# Nanobody mutations against ribosomal protein uL24

Target, large ribosomal subunit protein uL24 from Bacillota: MAVLHYKKGDEVVVLSGKDKGRHGKIQKVLPKDNAVVIEGINLAKKHAKPTKANPQGGVIDKSLPMDISKVMVICSGCNKPTRIRRDRAVDGALVRICRHCGRTLD

Starting nanobody: QVQLVESGGGLVQAGGSLRLSCAASGITFSKYLMAWYRQDPGKQRALVARISNSGSISYDDSVKGRFTISRDNAKNTVHLQMNSLKPEDTAVYYCNAVNMRSLASYWGQGTQVTVSS

Predicted structure:
Amino acid sequence: MAVLHYKKGDEVVVLSGKDKGRHGKIQKVLPKDNAVVIEGINLAKKHAKPTKANPQGGVIDKSLPMDISKVMVICSGCNKPTRIRRDRAVDGALVRICRHCGRTLD
Amino acid sequence: QVQLVESGGGLVQAGGSLRLSCAASGITFSKYLMAWYRQDPGKQRALVARISNSGSISYDDSVKGRFTISRDNAKNTVHLQMNSLKPEDTAVYYCNAVNMRSLASYWGQGTQVTVSS
């Protein structure tokens, strides 16, 4: 499943929509929805009930899920947007590889 | 001919500041994803900071709150303001430019930053 190739903390660029060309770090991965939540991207207003972290609640900006087809990982090694390629490391573990420079994304 | 030229490096005491500049020519600068990388001897280049043509900014966790990346599209420059420098920040700093559509990629020759304790 392609969404499982993305991890919290991956830097991604938005390929389409109102946030096209913006980038940010993945806050969470939503496998059921084939989506990711990206810090500062796809913002919408939400009424937040009081919580320990925000005891007064109120209207806040919240990053909504975005389908993975609209994003692409930016390689930390070569600074290029890349599709994720999986390969086997020497010990047999599956790793994520940049298609442009061959650097692991983990 | 594409050129990226870094400047502003040097020797500085721990806790000090430096401002790195990268001047670009031969590209449509406003179309490029710009980044600063740094490299210790014998290691791979590591991302320090990134700024897109849309103004999105990201930093490596080790420099957040101390370094600030900025760009001036009118002057075709990108800058790295480095505050509260530590000996661990000693490295050669490289400017990088990537066209997000064509994936054309360019690197500068680097500028040495040395932070003494």
């Amino acid at each position: 499943m392609a969404v499982l190739h993305y991890k919290k903390g991956d830097e991604v660029v938005v390929l389409s929509g109102k946030d096209k060309g913006r980038h940010g770090k993945i806050q969470k991965v939503l496998p059921k929805d084939n989506a990711v939540v990206i810090e500062g991207i796809n913002l919408a207003k939400k009424h937040a009930k009081p919580t320990k972290a925000n005891p007064q609640g109120g209207v806040i900006d919240k990053s909504l899920p975005m389908d993975i087809s609209k994003v692409m990982v930016i390689c930390s090694g070569c600074n290029k947007p890349t599709r994720i390629r999986r390969d086997r490391a020497v010990d047999g573990a599956l790793v994520r590889i940049c298609r442009h420079c061959g650097r692991t994304l983990d | 001919q594409v050129q990226l030229v870094e400047s502003g490096g040097g020797l500085v005491q721990a806790g000090g500041s430096l401002r790195l500049s990268c001047a670009a020519s031969g590209i449509t600068f406003s179309k490029y994803l710009m980044a600063w990388y740094r490299q210790d001897p014998g290691k791979q280049r590591a991302l320090v900071a990134r700024i897109s043509n849309s103004g999105s900014i990201s930093y490596d966790d080790s420099v957040k709150g101390r370094f600030t990346i900025s760009r001036d599209n009118a002057k075709n420059t990108v800058h790295l303001q480095m505050n509260s420098l530590k000996p661990e920040d000693t490295a050669v700093y490289y400017c990088n430019a990537v066209n997000m559509r064509s994936l054309a990629s360019y690197w500068g020759q680097g500028t040495q930053v040395t932070v003494s304790s």

The site spans target strand residues around E11, V13, G21–K25 and I74, and loop residues including S76–P81 and R103. All structures and binding effects here come from computation, not experiment. Numbering runs sequentially along each chain, without an antibody scheme.

Mutations are always in the nanobody. Each variant is compared with the template, the best design so far.

## 1. M34T+S54A

Q: M34 in CDR1 grazes target N79, and S54 in CDR2 hydrogen-bonds to the target's G21 backbone. What does M34T+S54A do?

A: It ranks higher and becomes the template. A54 packs against G21 and R22, T34 stays peripheral, and binder L33 gains contacts with I74 and N79. Closer packing may outweigh the lost hydrogen bond.

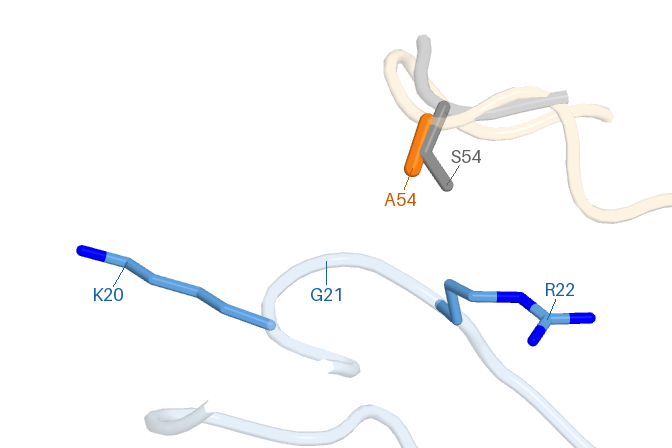
S54A beside K20, G21 and R22, with the old side chain gray, the new one orange and target residues blue. In every panel, a dashed line is a polar contact in that particular model; a bond that most other predictions lack is treated as absent in the text.

## 2. M100H+S105E

Q: In CDR3, M100 rests on target V13 and P81, while S105 skims C78 and K80. How does M100H+S105E fare?

A: The predicted loss is large. E105 forms a salt bridge with K80, but H100 only brushes its neighbors. Polar histidine probably covers this nonpolar patch poorly.

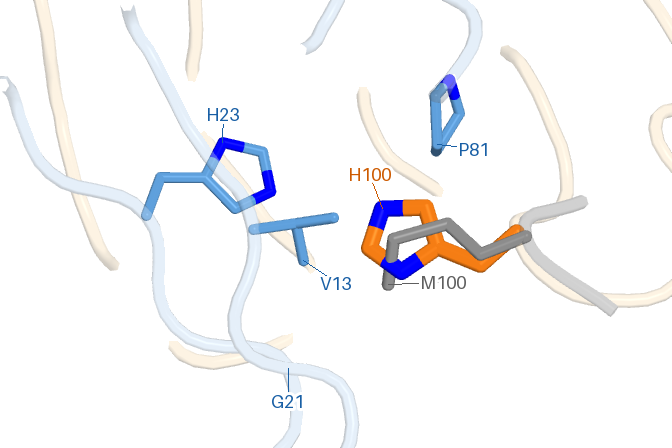
M100H with target V13, G21, H23 and P81.

## 3. T34R+S56D

Q: T34 lies at the edge of target N79; S56 in CDR2 packs against R22 and H23 and hydrogen-bonds with H23. What follows from T34R+S56D?

A: The calculation favors it, making it the new template. D56 adds a salt bridge to R22 and still bonds to the H23 backbone. R34 remains marginal, so charge pairing is the likelier explanation.

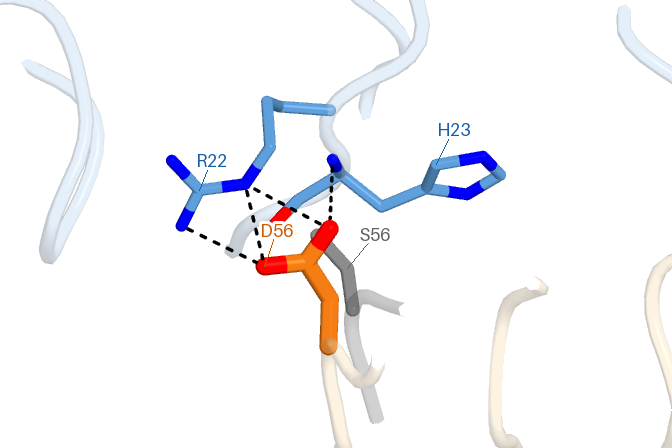
S56D with target R22 and H23.

## 4. D56G+S58K

Q: D56 pairs with target R22, and S58 in CDR2 hydrogen-bonds to target E11. Where does D56G+S58K rank?

A: Far lower. K58 makes a salt bridge with E11, but G56 loses R22, and binder R50 loses contacts with E11 and C75. The new charge pair apparently cannot compensate.

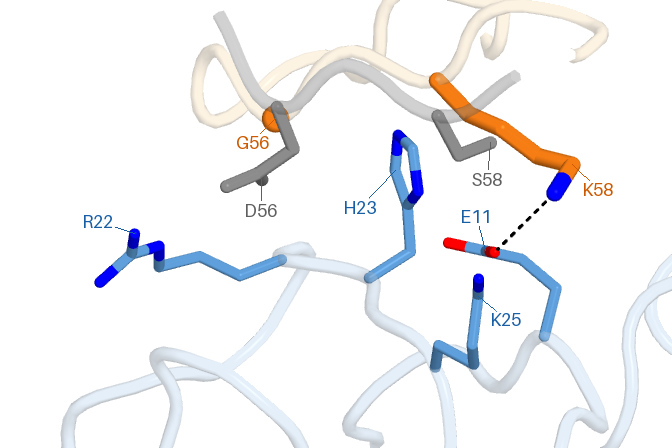
D56G+S58K with target E11, R22, H23 and K25.

## 5. R50Y+M100I

Q: R50 in CDR2 touches target E11 and I74 and hydrogen-bonds to C75 and N79; M100 leans on P81. What about R50Y+M100I?

A: It is predicted to impair binding. The nanobody docks differently, with Y50 on target L64 and P65, and I100 on D67. Arginine's hydrogen bonds may help fix the original orientation.

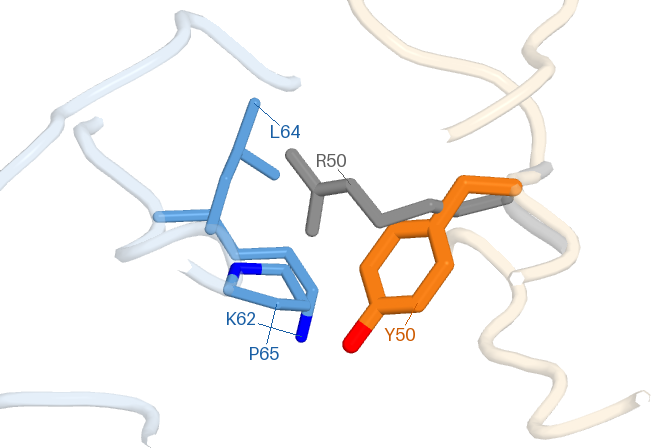
R50Y near target K62, L64 and P65, with the old binder laid onto the new pose.

## 6. S58I+Y59D

Q: S58 bonds to target E11, and the adjacent Y59 bonds through its backbone to target K25. What is the effect of S58I+Y59D?

A: The predicted effect is strongly negative. I58 packs against E11, H23 and G24 but cannot replace the hydroxyl, while D59 hardly reaches K25. Losing these hydrogen bonds plausibly loosens CDR2.

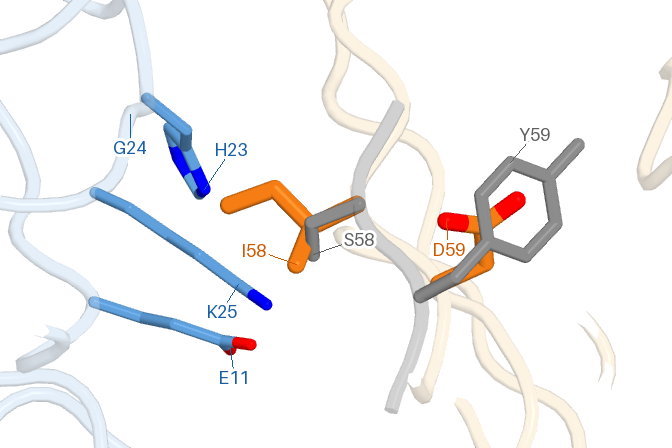
S58I+Y59D with target E11, H23, G24 and K25.

## 7. F29V+N53E

Q: Neither F29 in CDR1 nor N53 in CDR2 touches the target consistently. How does F29V+N53E compare?

A: It brings a predicted gain and becomes the template. Neither new residue makes steady contact, so the contacts leave this unexplained.

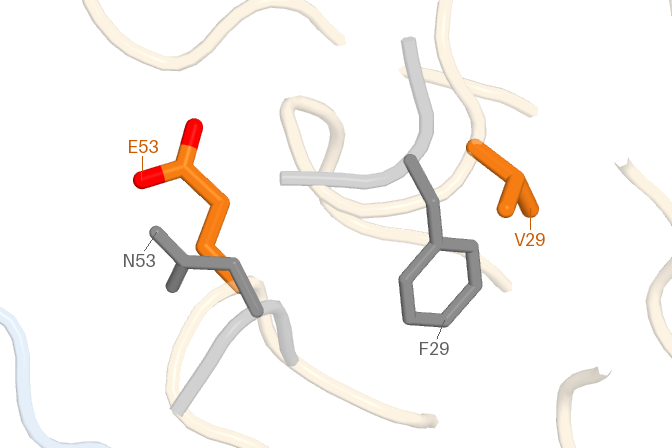
F29V+N53E, with no target residue close enough to draw.

## 8. A54S+M100L

Q: A54 now only brushes target G21 and R22, while M100 covers V13 and P81. What happens with A54S+M100L?

A: The variant ranks lower. S54 also makes little contact, and L100 keeps P81 but loses V13. Leucine may lack methionine's reach, although undoing S54A could also contribute.

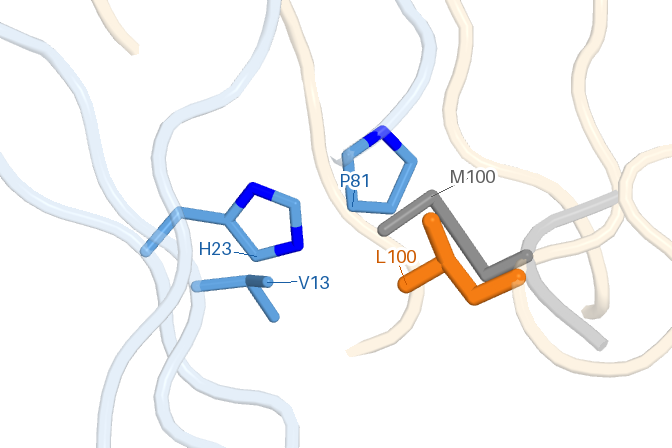
M100L with target V13, H23 and P81.

## 9. R50Y+L103F

Q: R50 now forms a salt bridge with target E11 alongside its hydrogen bonds. L103 in CDR3 packs on P81 and bonds through its backbone to K80. How does R50Y+L103F do?

A: The calculation strongly disfavors it and finds no reliable binding arrangement. Both variants carrying R50Y fail to reproduce the original pose, which casts suspicion on the tyrosine.

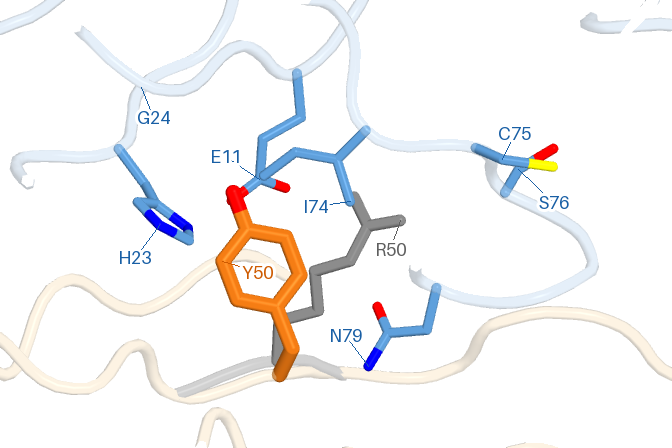
R50Y laid onto the earlier design's pose, near target E11, I74, C75 and N79.

## 10. D56N+L103R

Q: D56 pairs with target R22, and L103 sits against target P81. What does D56N+L103R change?

A: A large loss is predicted. N56 hydrogen-bonds to H23 but lacks the salt bridge, and R103 of the binder trades packing on P81 for a bond to its backbone. Both changes add positive charge against a basic surface, a likely penalty.

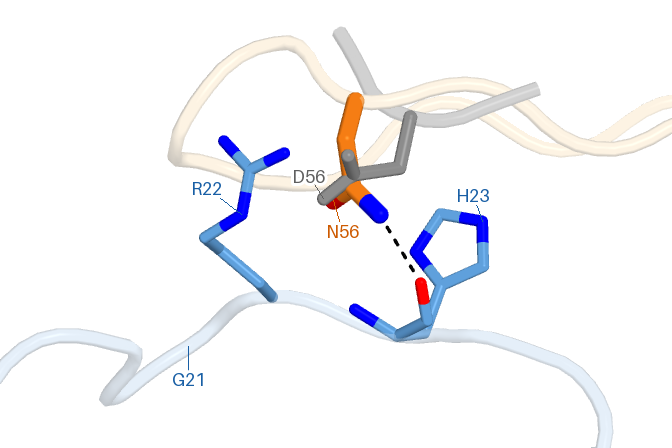
D56N with target G21, R22 and H23.

## 11. L33F+R50G

Q: L33 in CDR1 nestles against target H23, I74 and N79, beside R50 and its polar network. What comes of L33F+R50G?

A: It ranks far lower, with no dependable model of the complex. Glycine removes the side chain that links E11 to N79, and phenylalanine may add crowding.

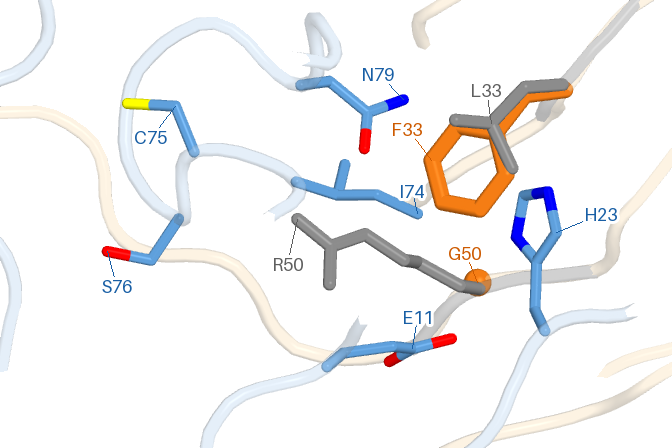
L33F+R50G laid onto the earlier design's pose, near target E11, H23, I74 and N79.

## 12. L33F+S105G

Q: L33 contacts target H23, I74 and N79, whereas S105 only skims C78 and K80. How is L33F+S105G rated?

A: It is predicted to impair binding severely. F33 reaches V13 but leaves N79, and binder M100 loses V13. G105 remains peripheral, suggesting that the ring displaces useful packing.

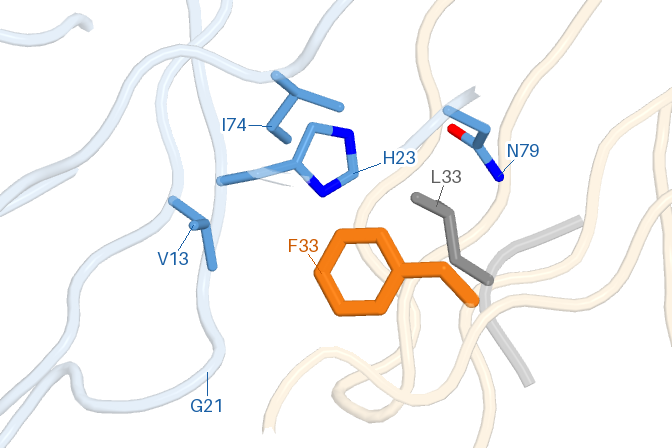
L33F with target V13, H23, I74 and N79.

## 13. L33V+R50K

Q: L33 and R50 both touch target I74 and N79. What results from L33V+R50K?

A: The predicted effect is sharply negative. V33 retains only H23. K50 still reaches E11 and N79, but loses the salt bridge and the bonds to the I74 and C75 backbone. Positive charge alone seems unable to replace arginine's broad hydrogen-bonding tip.

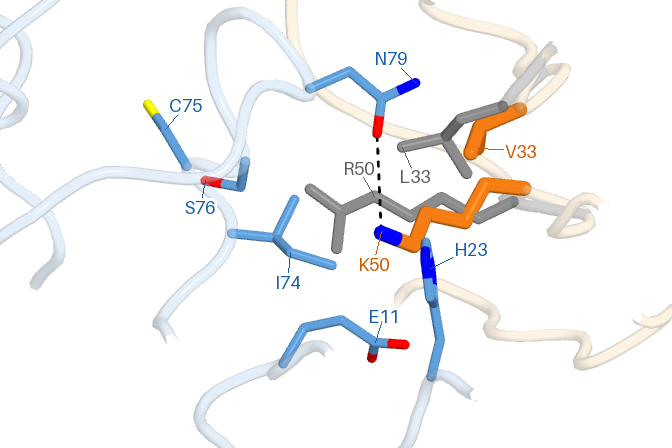
L33V+R50K with target E11, H23, I74, C75 and N79.

## 14. L33I+A54H

Q: L33 fits among target H23, I74 and N79, and A54 lies lightly by G21 and R22. Where does L33I+A54H land?

A: The calculation disfavors it. H54 packs on G21 and R22 and bonds to the G21 backbone, but I33 exchanges I74 and N79 for P81. Leucine's shape may matter as much as its size.

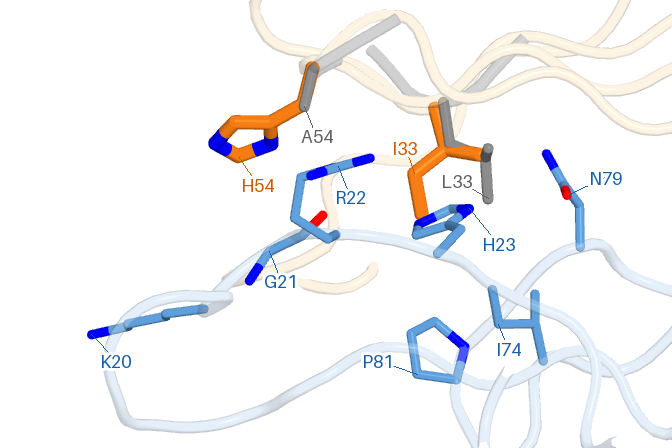
L33I+A54H with target G21, R22, H23, I74, N79 and P81.

## 15. L33W+S52T

Q: L33 and the CDR2 residue S52 both lean on target H23. What does L33W+S52T bring?

A: A large predicted loss, and no convincing placement on the target. Enlarging both side chains probably overfills the space around H23.

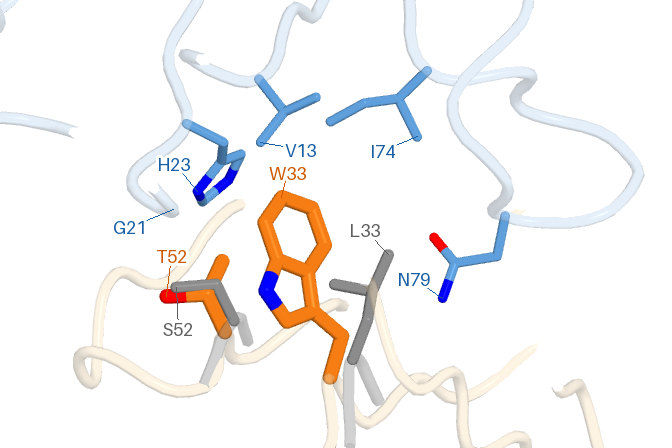
L33W+S52T laid onto the earlier design's pose, near target V13, H23, I74 and N79.

## 16. V29F+D56S

Q: V29 has no steady target contact, while D56 pairs with target R22. V29F+D56S restores the starting residues; how does it rank?

A: Much lower. F29 makes no steady contact, and S56 holds H23 without the R22 salt bridge. Binder R50 also loses E11, although binder D61 pairs with K25. This again suggests that D56 matters, without isolating it.

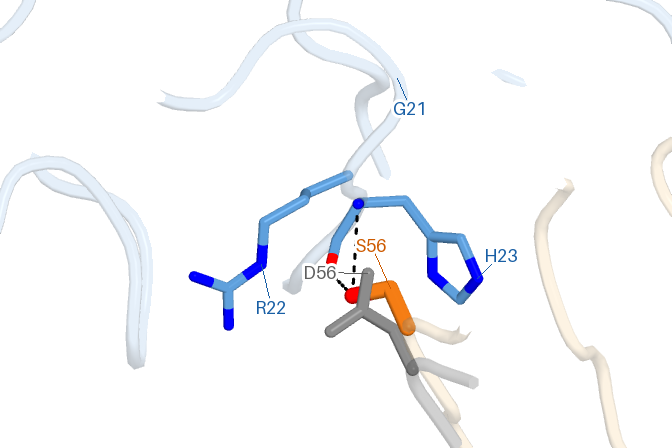
D56S with target G21, R22 and H23.

## What the predictions favor

The best design is variant 7, carrying F29V+M34R+N53E+S54A+S56D. It ranks far higher than the starting nanobody, with a confidently modelled interface.

Its sequence: QVQLVESGGGLVQAGGSLRLSCAASGITVSKYLRAWYRQDPGKQRALVARISEAGDISYDDSVKGRFTISRDNAKNTVHLQMNSLKPEDTAVYYCNAVNMRSLASYWGQGTQVTVSS

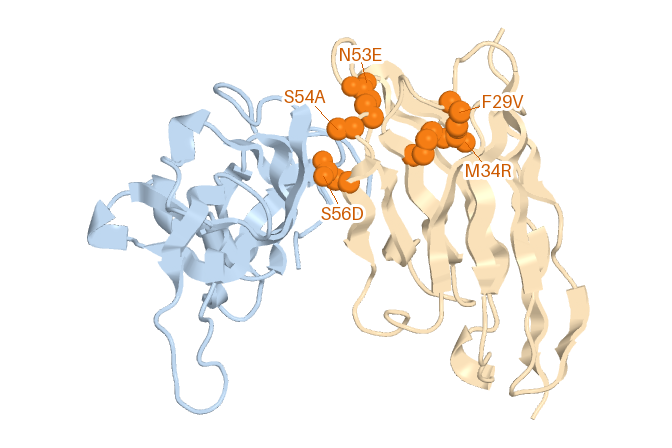
The final complex, with the target pale blue, the binder pale orange and side chains that differ from the start as orange spheres.

Because mutations came in pairs, individual preferences are inferences. On the polar side of the site, the predictions favor binder R50 linking target E11, the I74–C75 backbone and N79; an acidic D56 facing R22; and a small hydroxyl at position 58 for E11, with Y59 alongside.

For packing, they favor leucine at binder position 33 against H23, I74 and N79, a long, flexible M100 across V13 and P81, and L103 on P81. Binder Y37, N96 and V98 also hold the target loop around N79, though none was varied.

The predictions argue against resizing or reshaping L33, replacing R50, neutralizing D56, or giving up established contacts for a new salt bridge.